# Side-chain swaps in a nanobody against a PadR family regulator

The target was a PadR family transcriptional regulator from Spirochaetota.

Target sequence: MAKENYTRYLILGLLSHESLSGYDIKKRMESSIRYFWEISFGQIYPELANLEKEGFIVKKIEINPESQNRKIYTITQKGIEILKQWLFEPAGEEKLKYPILVKLFFAHEIPVQNSIDQLQDFSKRNETNLNMMGHYEKQLKSALLENDDHTYFLLTVLLGKKIYQAQIDWAEESIQILNDLKMKREEK

Starting nanobody (VHH), numbered sequentially rather than by an antibody scheme: QVQLQESGGGLVQPGGSLRLSCSASGSSFLSYRMGWYRQALGKQRELVANININGRAYYIDSVKGRFTISRDNAKNMVYLQMNSLKPEDTAVYFCNARRLNYYGDADEYNYWGQGTQVTVSS

Modelled complex:
């Protein structure tokens, strides 16, 4: 069984909303999709070529009187059909990796304060992401009446908010448990 | 850059029809979601309808079934067919070009025409 190529479906999904240059596709992935998917940016232009060869997108040269011409990609009906077919397929299982958990699992070999410091750093990174999700939520809710696609983008932001908050909550509880352990060891 | 020019506004009796047109010039028409907004005297500008490159349209509830937005990508034109007009449809109507920003850069790359007046009165 071959691994699924998400890059092609990310490109087709973006192009189902509007025609875009390869640069614009990259920028949109950087500003949104990267929060929930690891992007292989080096594969964007090769995959655009593949999608064009298969008839899923078309390329036009757009004349720009002020600067260099650029390539604009548009999804075809065939491209929409294959995107729809893929969207009907069940989502696969999430494959999550947690470096913090691996380090905590074996942390008996280091001082308790070092694990507390790692949890504090982890919590700070999650606070930054939570704040950004809160900003996006506010913007998306203000735009809800423009079309229903903002509803779907909001759903991905709402999951991110819950995950980052839960991870912060977990880190705070863990720090309290480790502070108690540290105090117990120091009483001896 | 995109420049937008509206036309087709005017005075019409209740129950009448008007067709608004918007001519877009500049680059990248195919990259924009096109729309019509309106602003009645003393009120905030509100969305009326928008349309994606693939022809998928959205309408606010007060105009559904009466207004139709369409676009001609070959001519860089956007249209709003307004039927069964009511006095409450009286407003300045603005053409809008906007790029989709998924996570809240909605005002970036947001261009407006100068507007065309629609007046519905007996």
């Amino acid at each position: 069984m071959a691994k699924e190529n998400y890059t092609r479906y990310l490109i087709l999904g973006l192009l189902s909303h509007e025609s875009l240059s390869g640069y614009d596709i990259k920028k949109r992935m950087e500003s949104s999709i990267r929060y929930f998917w690891e992007i292989s940016f080096g594969q964007i232009y090769p995959e655009l070529a593949n999608l064009e060869k298969e008839g899923f997108i078309v390329k036009k040269i757009e004349i720009n009187p002020e600067s260099q011409n650029r390539k604009i990609y548009t999804i075809t009906q065939k491209g929409i059909e294959i995107l729809k077919q893929w969207l009907f397929e069940p989502a696969g299982e999430e494959k999550l990796k947690y470096p913090i958990l691996v380090k905590l699992f074996f942390a008996h070999e280091i001082p308790v304060q070092n694990s507390i410091d790692q949890l504090q750093d982890f919590s700070k990174r999650n606070e930054t992401n939570l704040n950004m999700m809160g900003h996006y939520e506010k913007q998306l809710k203000s735009a809800l009446l423009e079309n229903d696609d903002h509803t779907y983008f909001l759903l991905t932001v709402l999951l991110g908010k819950k995950i980052y908050q839960a991870q912060i909550d977990w880190a705070e509880e863990s720090i309290q448990i480790l502070n108690d352990l540290k105090m117990k060891r120091e009483e001896k | 850059q995109v420049q937008l020019q509206e036309s087709g506004g005017g005075l019409v009796q209740p129950g009448g029809s008007l067709r608004l047109s918007c001519s877009a010039s500049g680059s990248s028409f195919l990259s924009y979601r096109m729309g019509w907004y309106r602003q009645a005297l003393g009120k905030q500008r509100e969305l009326v309808a928008n349309i994606n490159i693939n022809g998928r349209a959205y309408y606010i509830d007060s105009v559904k079934g009466r207004f139709t937005i369409s676009r001609d990508n070959a001519k860089n034109m956007v249209y709003l067919q307004m039927n069964s007009l009511k006095p409450e449809d009286t407003a300045v109507y603005f053409c809008n070009a906007r790029r989709l920003n998924y996570y809240g850069d909605a005002d970036e790359y947001n261009y407006w025409g100068q507007g065309t007046q629609v007046t519905v009165s007996s």

All structures and outcomes here were computed by a prediction model, and none was measured.

## Trial 1: Y102R

With Y102R, recognition of the target was predicted to deteriorate sharply. The binder's Tyr102, in CDR3, had rested against the target's helical residues Leu14, His17, Arg28 and Phe153. With arginine, the model could not place the binder reliably. A flexible cation probably suited this partly hydrophobic site poorly, especially beside the target's own arginine. The starting design remained the running best.

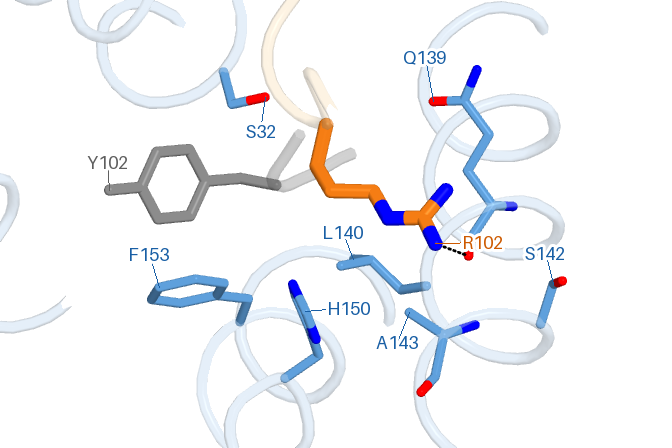
Y102R near target Ser32, His150 and Phe153, with the old side chain gray, the new one orange and target residues blue. Throughout, dashed lines are the polar contacts of just the one model drawn; a bond that most other predictions lack is treated as absent in the text.

## Trial 2: Y103G

Benchmarked against the running best, Y103G ranked lower for predicted binding. The binder's Tyr103, also in CDR3, had nestled among the target's Ser32, Tyr35, Tyr136, Phe153 and Val157 and hydrogen-bonded to Thr156. Glycine left no side chain to fill that largely aromatic pocket, which may explain why the pose became uncertain. Tyr103 stayed.

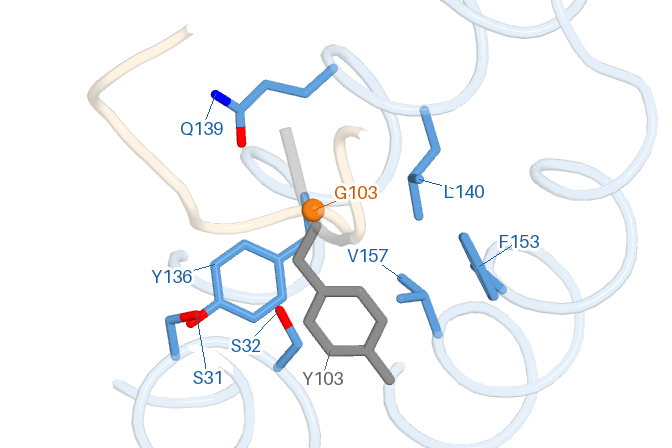
Y103G with target Ser32, Tyr136, Phe153 and Val157.

## Trial 3: R56K

For R56K, the model expected binding to hold about level. The binder's Arg56, in CDR2, had formed a salt bridge with target Asp149, whereas the shorter lysine found no lasting partner. Binder Ser28 also lost its hydrogen bond to target Arg70, while binder Arg99 no longer sat near that like charge. The bridge seemed dispensable, though these shifts may have offset each other. The swap was not kept.

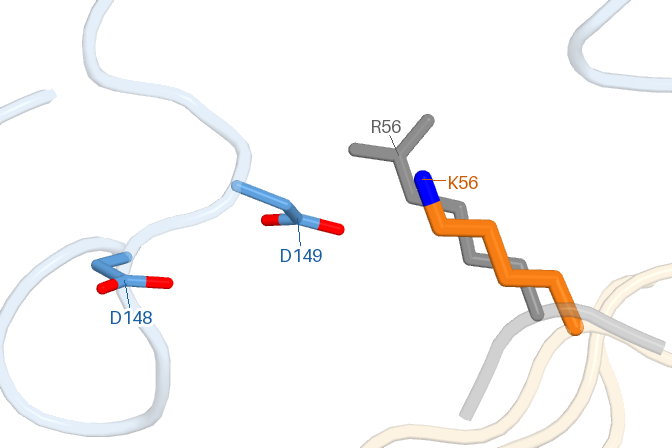
R56K beside target Asp148 and Asp149.

## Trial 4: S28Y, N50I and L100D

Logged against the running best, S28Y with N50I and L100D was predicted to bind worse. The binder's Ser28 (CDR1) had hydrogen-bonded to target Glu62 and Arg70, and its Asn50 (CDR2) to the backbone of target Glu146. Its Leu100 (CDR3) had leaned on target His17 and Phe153.

No dependable pose emerged. The swaps exchanged compact polar groups for a bulky ring and a hydrocarbon, and put a charge where a nonpolar side chain had been. Any of these could have been responsible, and all were discarded.

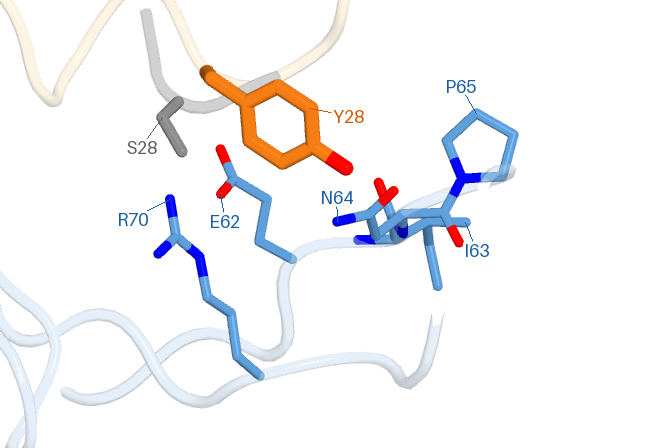
S28Y near target Glu62, Asn64 and Arg70, with the variant laid onto the earlier design's pose.

## Trial 5: Y103V

Under Y103V, modelled recognition deteriorated greatly, and the swap was dropped. The binder's placement was again unresolved. Valine is hydrophobic, but probably too short to span the pocket from target Tyr35 to Phe153, and it has no hydroxyl for Thr156. Lost volume alone could not explain why it fared worse than glycine.

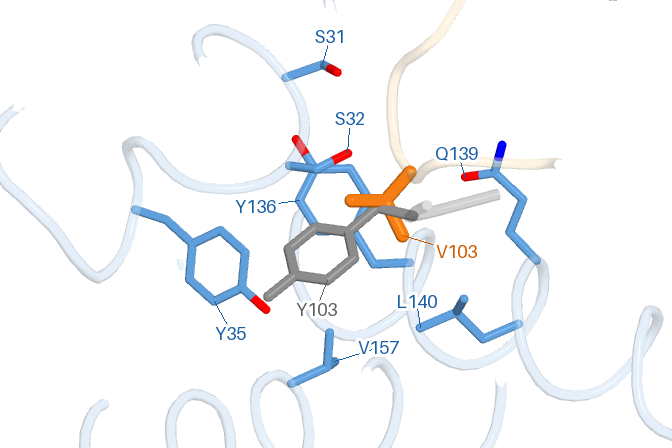
Y103V with target Tyr35, Tyr136 and Val157.

## Trial 6: I53V

Compared with the running best, I53V ranked higher for predicted binding. The binder's Ile53, in CDR2, had lain against Glu18 in a target loop, and valine kept that contact with one carbon fewer. The smaller side chain may have fitted more comfortably, but the contacts did not explain the gain. This variant became the running best.

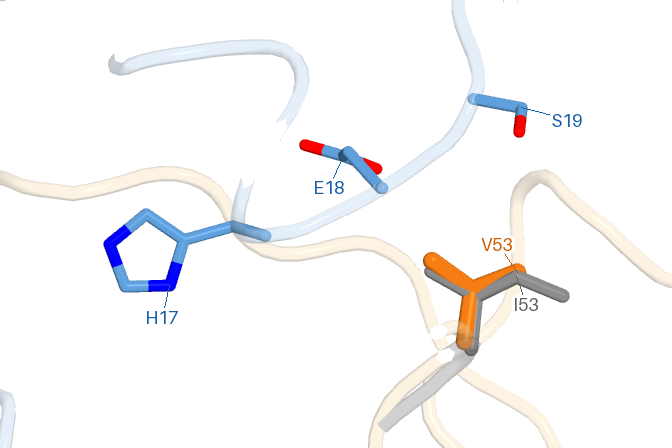
I53V beside target His17, Glu18 and Ser19.

## Trial 7: V53H

For V53H, the model expected binding to fall. Where the binder's Val53 had touched target Glu18, histidine introduced a larger, polar ring, and the complex could not be modelled with confidence. Together with the isoleucine result, this suggested that the position preferred a compact aliphatic group. Val53 was retained.

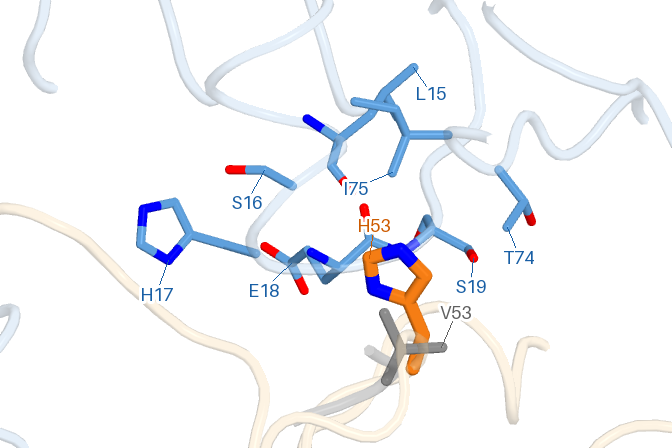
V53H near target Ser16, Glu18 and Ile75.

## Trial 8: L30D, Y58M and Y102R

The combination of L30D, Y58M and Y102R came out far worse than the running best in the prediction. The binder's Leu30 (CDR1) had shared a backbone-to-backbone hydrogen bond with target Ser19, and its Tyr58 (CDR2) had rested on target Glu146 and Asn147. Binder Tyr102 had occupied its site by target Phe153.

The variant had no trustworthy pose and was set aside. Y102R had been very damaging alone and could have accounted for the result, so little was learned about the other swaps.

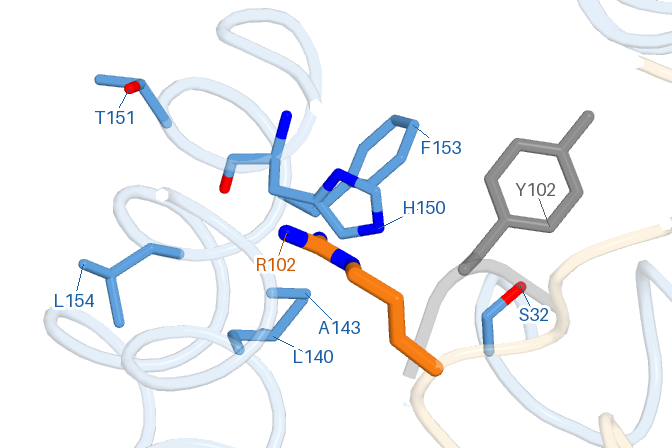
Y102R near target Ser32, His150 and Phe153, with the variant laid onto the earlier design's pose.

## Trial 9: R33Y, R98K and N101L

With R33Y, R98K and N101L, recognition was predicted to continue essentially unaltered. At binder position 33 in CDR1, tyrosine, like arginine, only grazed target Asn147 and His150. In CDR3, Lys98 preserved the salt bridge to target Glu146. Binder Asn101 had brushed target Ser31, whereas Leu101 lay against target His150 and hydrogen-bonded to it through the backbone.

Binder Leu100 and Tyr102 also gained contacts, while binder Ser28 lost a hydrogen bond to target Glu62. The rearrangement brought no net benefit, and the running best was unchanged.

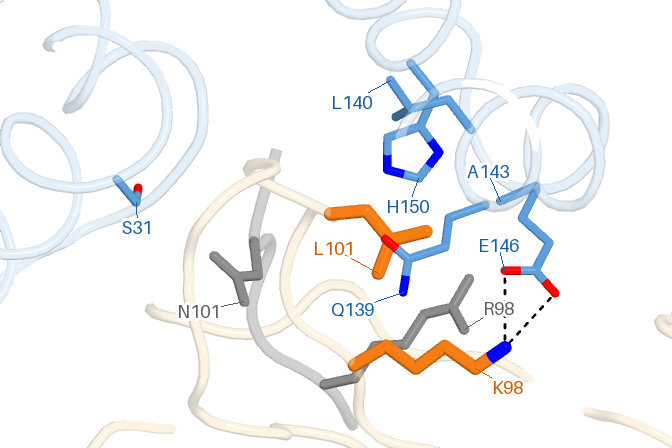
N101L and R98K with target Ser31, Glu146 and His150.

## Trial 10: Y103I

Set against the running best, Y103I ranked far lower for predicted binding and was rejected. Isoleucine gave no reliable pose in place of the binder's Tyr103. As with valine, hydrophobicity was not enough. The pocket lined by target Tyr35, Tyr136 and Phe153 appeared to favor a flat ring that could also reach Thr156 with a polar group.

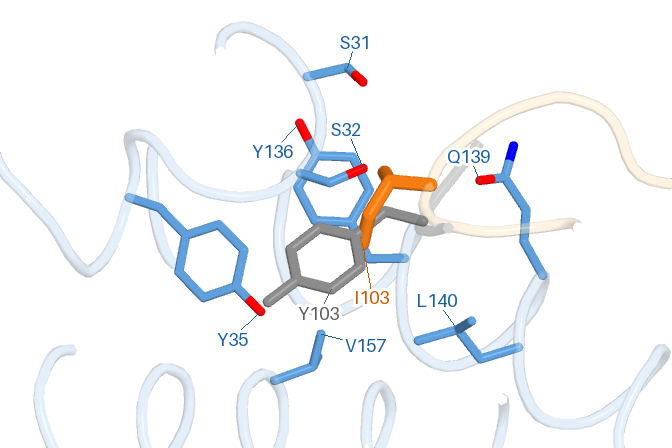
Y103I with target Ser32, Tyr35, Tyr136 and Val157.

## Trial 11: R98G

For R98G, binding was expected to fall. The binder's Arg98 had paired with target Glu146, and glycine made no persistent contact. Since lysine had kept the bridge in a variant that held level, a long positive side chain seemed to be what mattered, although glycine may also have loosened CDR3. The swap was not carried forward.

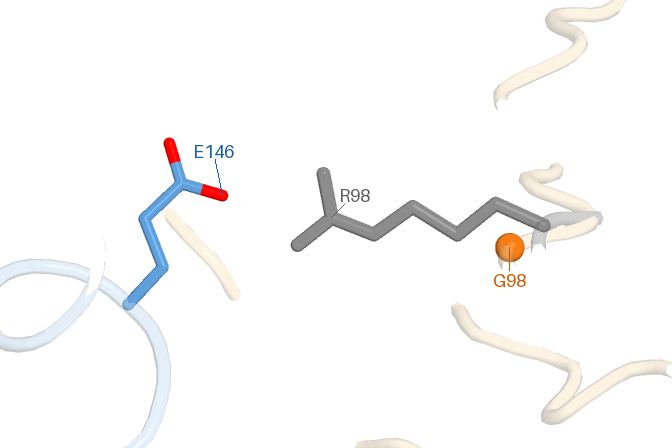
R98G opposite target Glu146.

## Trial 12: R33Y, Y58Q and R98K

Entered against the running best, R33Y with Y58Q and R98K was computed to bind better. The binder's Tyr33 hydrogen-bonded to target His17, where Arg33 had made only glancing contacts, and Lys98 kept the bridge to target Glu146. Binder Tyr58 had lain against target Glu146 and Asn147, whereas Gln58 hydrogen-bonded to Asn147, Asp148 and Asp149.

A flexible amide, able to donate and accept hydrogen bonds, plausibly suited this polar stretch. Trial 9 had shared the other two swaps without a gain, which pointed toward Gln58, but N101L clouded that comparison. All three swaps entered the running best.

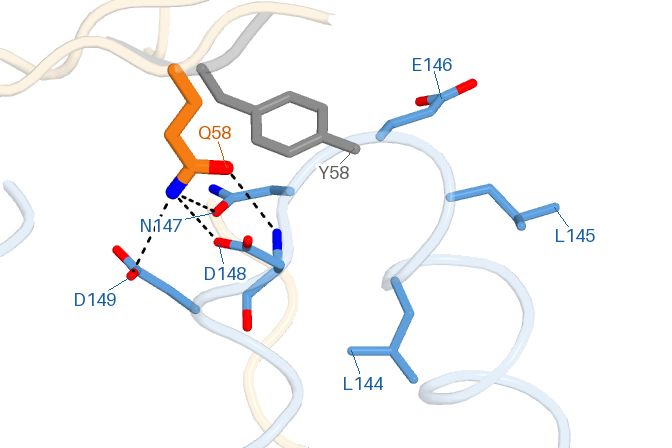
Y58Q alongside target Glu146, Asn147, Asp148 and Asp149.

## Trial 13: G104Q

With G104Q, recognition was predicted to improve. The binder's Gly104, in CDR3, had only skimmed target Tyr136 and Gln139. Glutamine settled against target Ser31, and binder Leu100 gained contact with target Asn147 and His150. Replacing glycine may have steadied the loop as well as adding contact surface. The swap joined the running best.

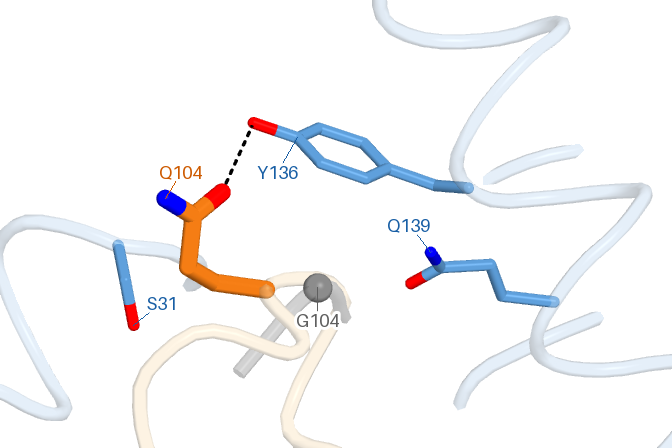
G104Q with target Ser31, Tyr136 and Gln139.

## Trial 14: Q58Y

Benchmarked against the running best, the Q58Y reversion ranked far lower for modelled binding. The binder's Gln58 had by then been nestled against target Asp148, hydrogen-bonding to its backbone. Tyrosine made only faint contact with target Glu146 and Asp148. Binder Tyr33 also lost its packing with target Asn147, and binder Lys98 its packing with Glu146.

This single swap isolated the value of Gln58 in this background, where it seemed to help seat its neighbors too. Glutamine stayed.

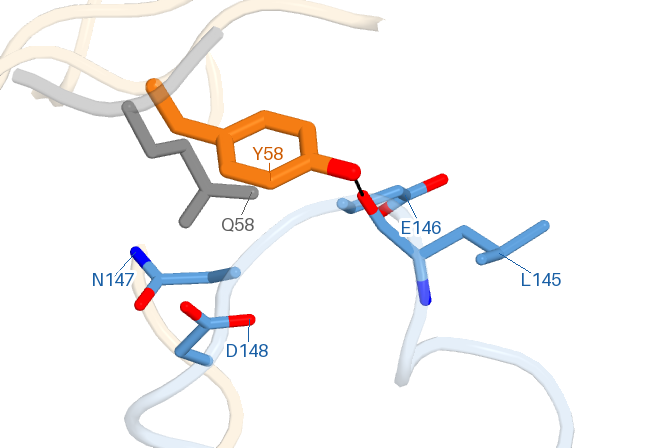
Q58Y near target Glu146, Asn147 and Asp148.

## Trial 15: S31Q, Q58Y and D105R

For S31Q with Q58Y and D105R, the model expected binding to fall steeply. In CDR1, binder Gln31 kept serine's hydrogen bond to target Arg70 but traded the one to the Ser19 backbone for one to Asp24. Binder Tyr58 again lacked the bond to target Asp148. In CDR3, Asp105 had scarcely reached target Gln139, whereas Arg105 touched target Ala143 and formed a salt bridge with Glu146.

Binder Lys98 and Leu100 both lost some packing. Q58Y alone could have explained the decline, and the new salt bridge did not rescue it. None of the swaps was kept.

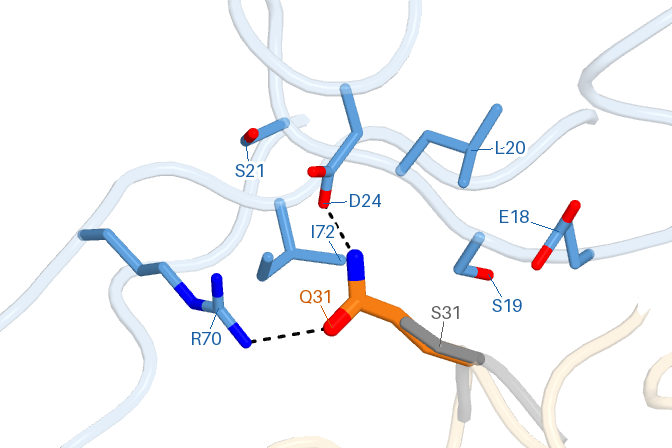
S31Q with target Ser19, Asp24 and Arg70.

## Trial 16: N52H, Y103W and D105H

Logged against the running best, N52H with Y103W and D105H gave worse predicted binding. In CDR2, binder Asn52 had hydrogen-bonded to the backbone of target Ser16. His52 bonded instead to the His17 backbone and to Asn147, and binder Asn54 lost its bond to the backbone of target Leu15.

Binder Trp103 occupied the tyrosine's pocket, kept a hydrogen bond to target Thr156, and added contact with Phe36 and a bond to the Phe153 backbone. Binder His105, like aspartate, hardly met target Gln139. The richer contacts did not yield a better design, and the cost could not be assigned to one swap. The set was dropped.

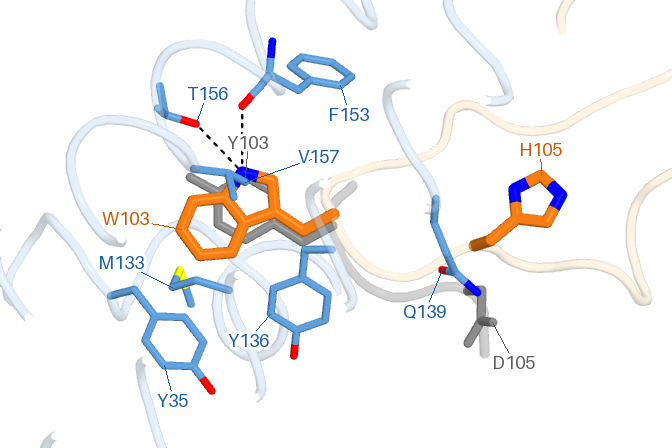
Y103W and D105H with target Tyr35, Gln139, Phe153 and Thr156.

## Trial 17: G26F

With G26F, recognition was predicted to deteriorate. Neither glycine nor phenylalanine at this binder CDR1 position made a lasting contact with the target. However, nearby binder Ser28 lost its hydrogen bonds to target Glu62 and Arg70. Glycine may have permitted a backbone shape that positioned the loop, and it was retained.

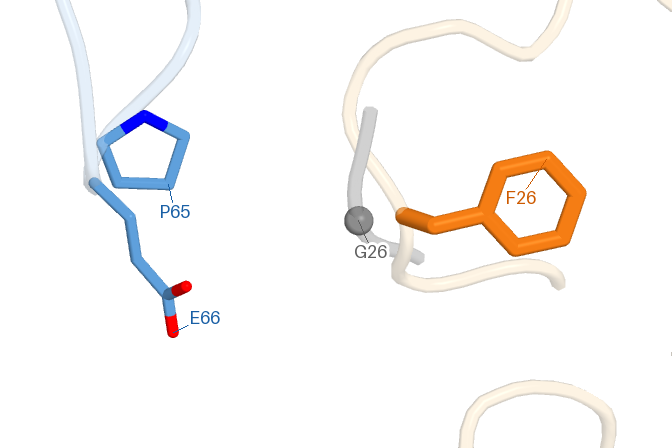
G26F near target Pro65 and Glu66.

## The final design

The best design overall came from trial 13 and carried R33Y, I53V, Y58Q, R98K and G104Q. It was predicted to bind far better than the start, with moderate confidence in the modelled interface.

Final sequence: QVQLQESGGGLVQPGGSLRLSCSASGSSFLSYYMGWYRQALGKQRELVANINVNGRAQYIDSVKGRFTISRDNAKNMVYLQMNSLKPEDTAVYFCNAKRLNYYQDADEYNYWGQGTQVTVSS

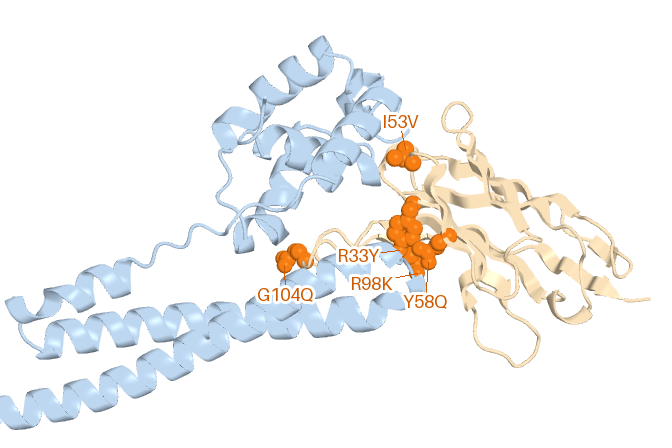
The final complex, with the target pale blue, the binder pale orange and side chains that differ from the start as orange spheres.

## What the target wants from a binder

The predictions favored a CDR3 anchored by tyrosines: Tyr102 against target Leu14, His17, Arg28 and Phe153, and Tyr103 in the aromatic pocket, bonding to target Thr156. Arginine at 102 and glycine or branched aliphatic residues at 103 were disfavored, while tryptophan was never tested alone. Binder Leu100 added packing beside these anchors, and glutamine was preferred to glycine at 104.

Along the target's acidic stretch from Glu146 to Asp149, the predictions favored a positive side chain at binder position 98 and glutamine rather than tyrosine at 58. The salt bridge from binder Arg56 appeared less important. Facing target Glu18, position 53 did best with a small valine and worst with histidine.

In CDR1, the predictions favored keeping Gly26 and the hydrogen bonds from binder Ser28 to the target strands bearing Glu62 and Arg70. Bulk at 26 was best avoided, even though that position did not touch the target.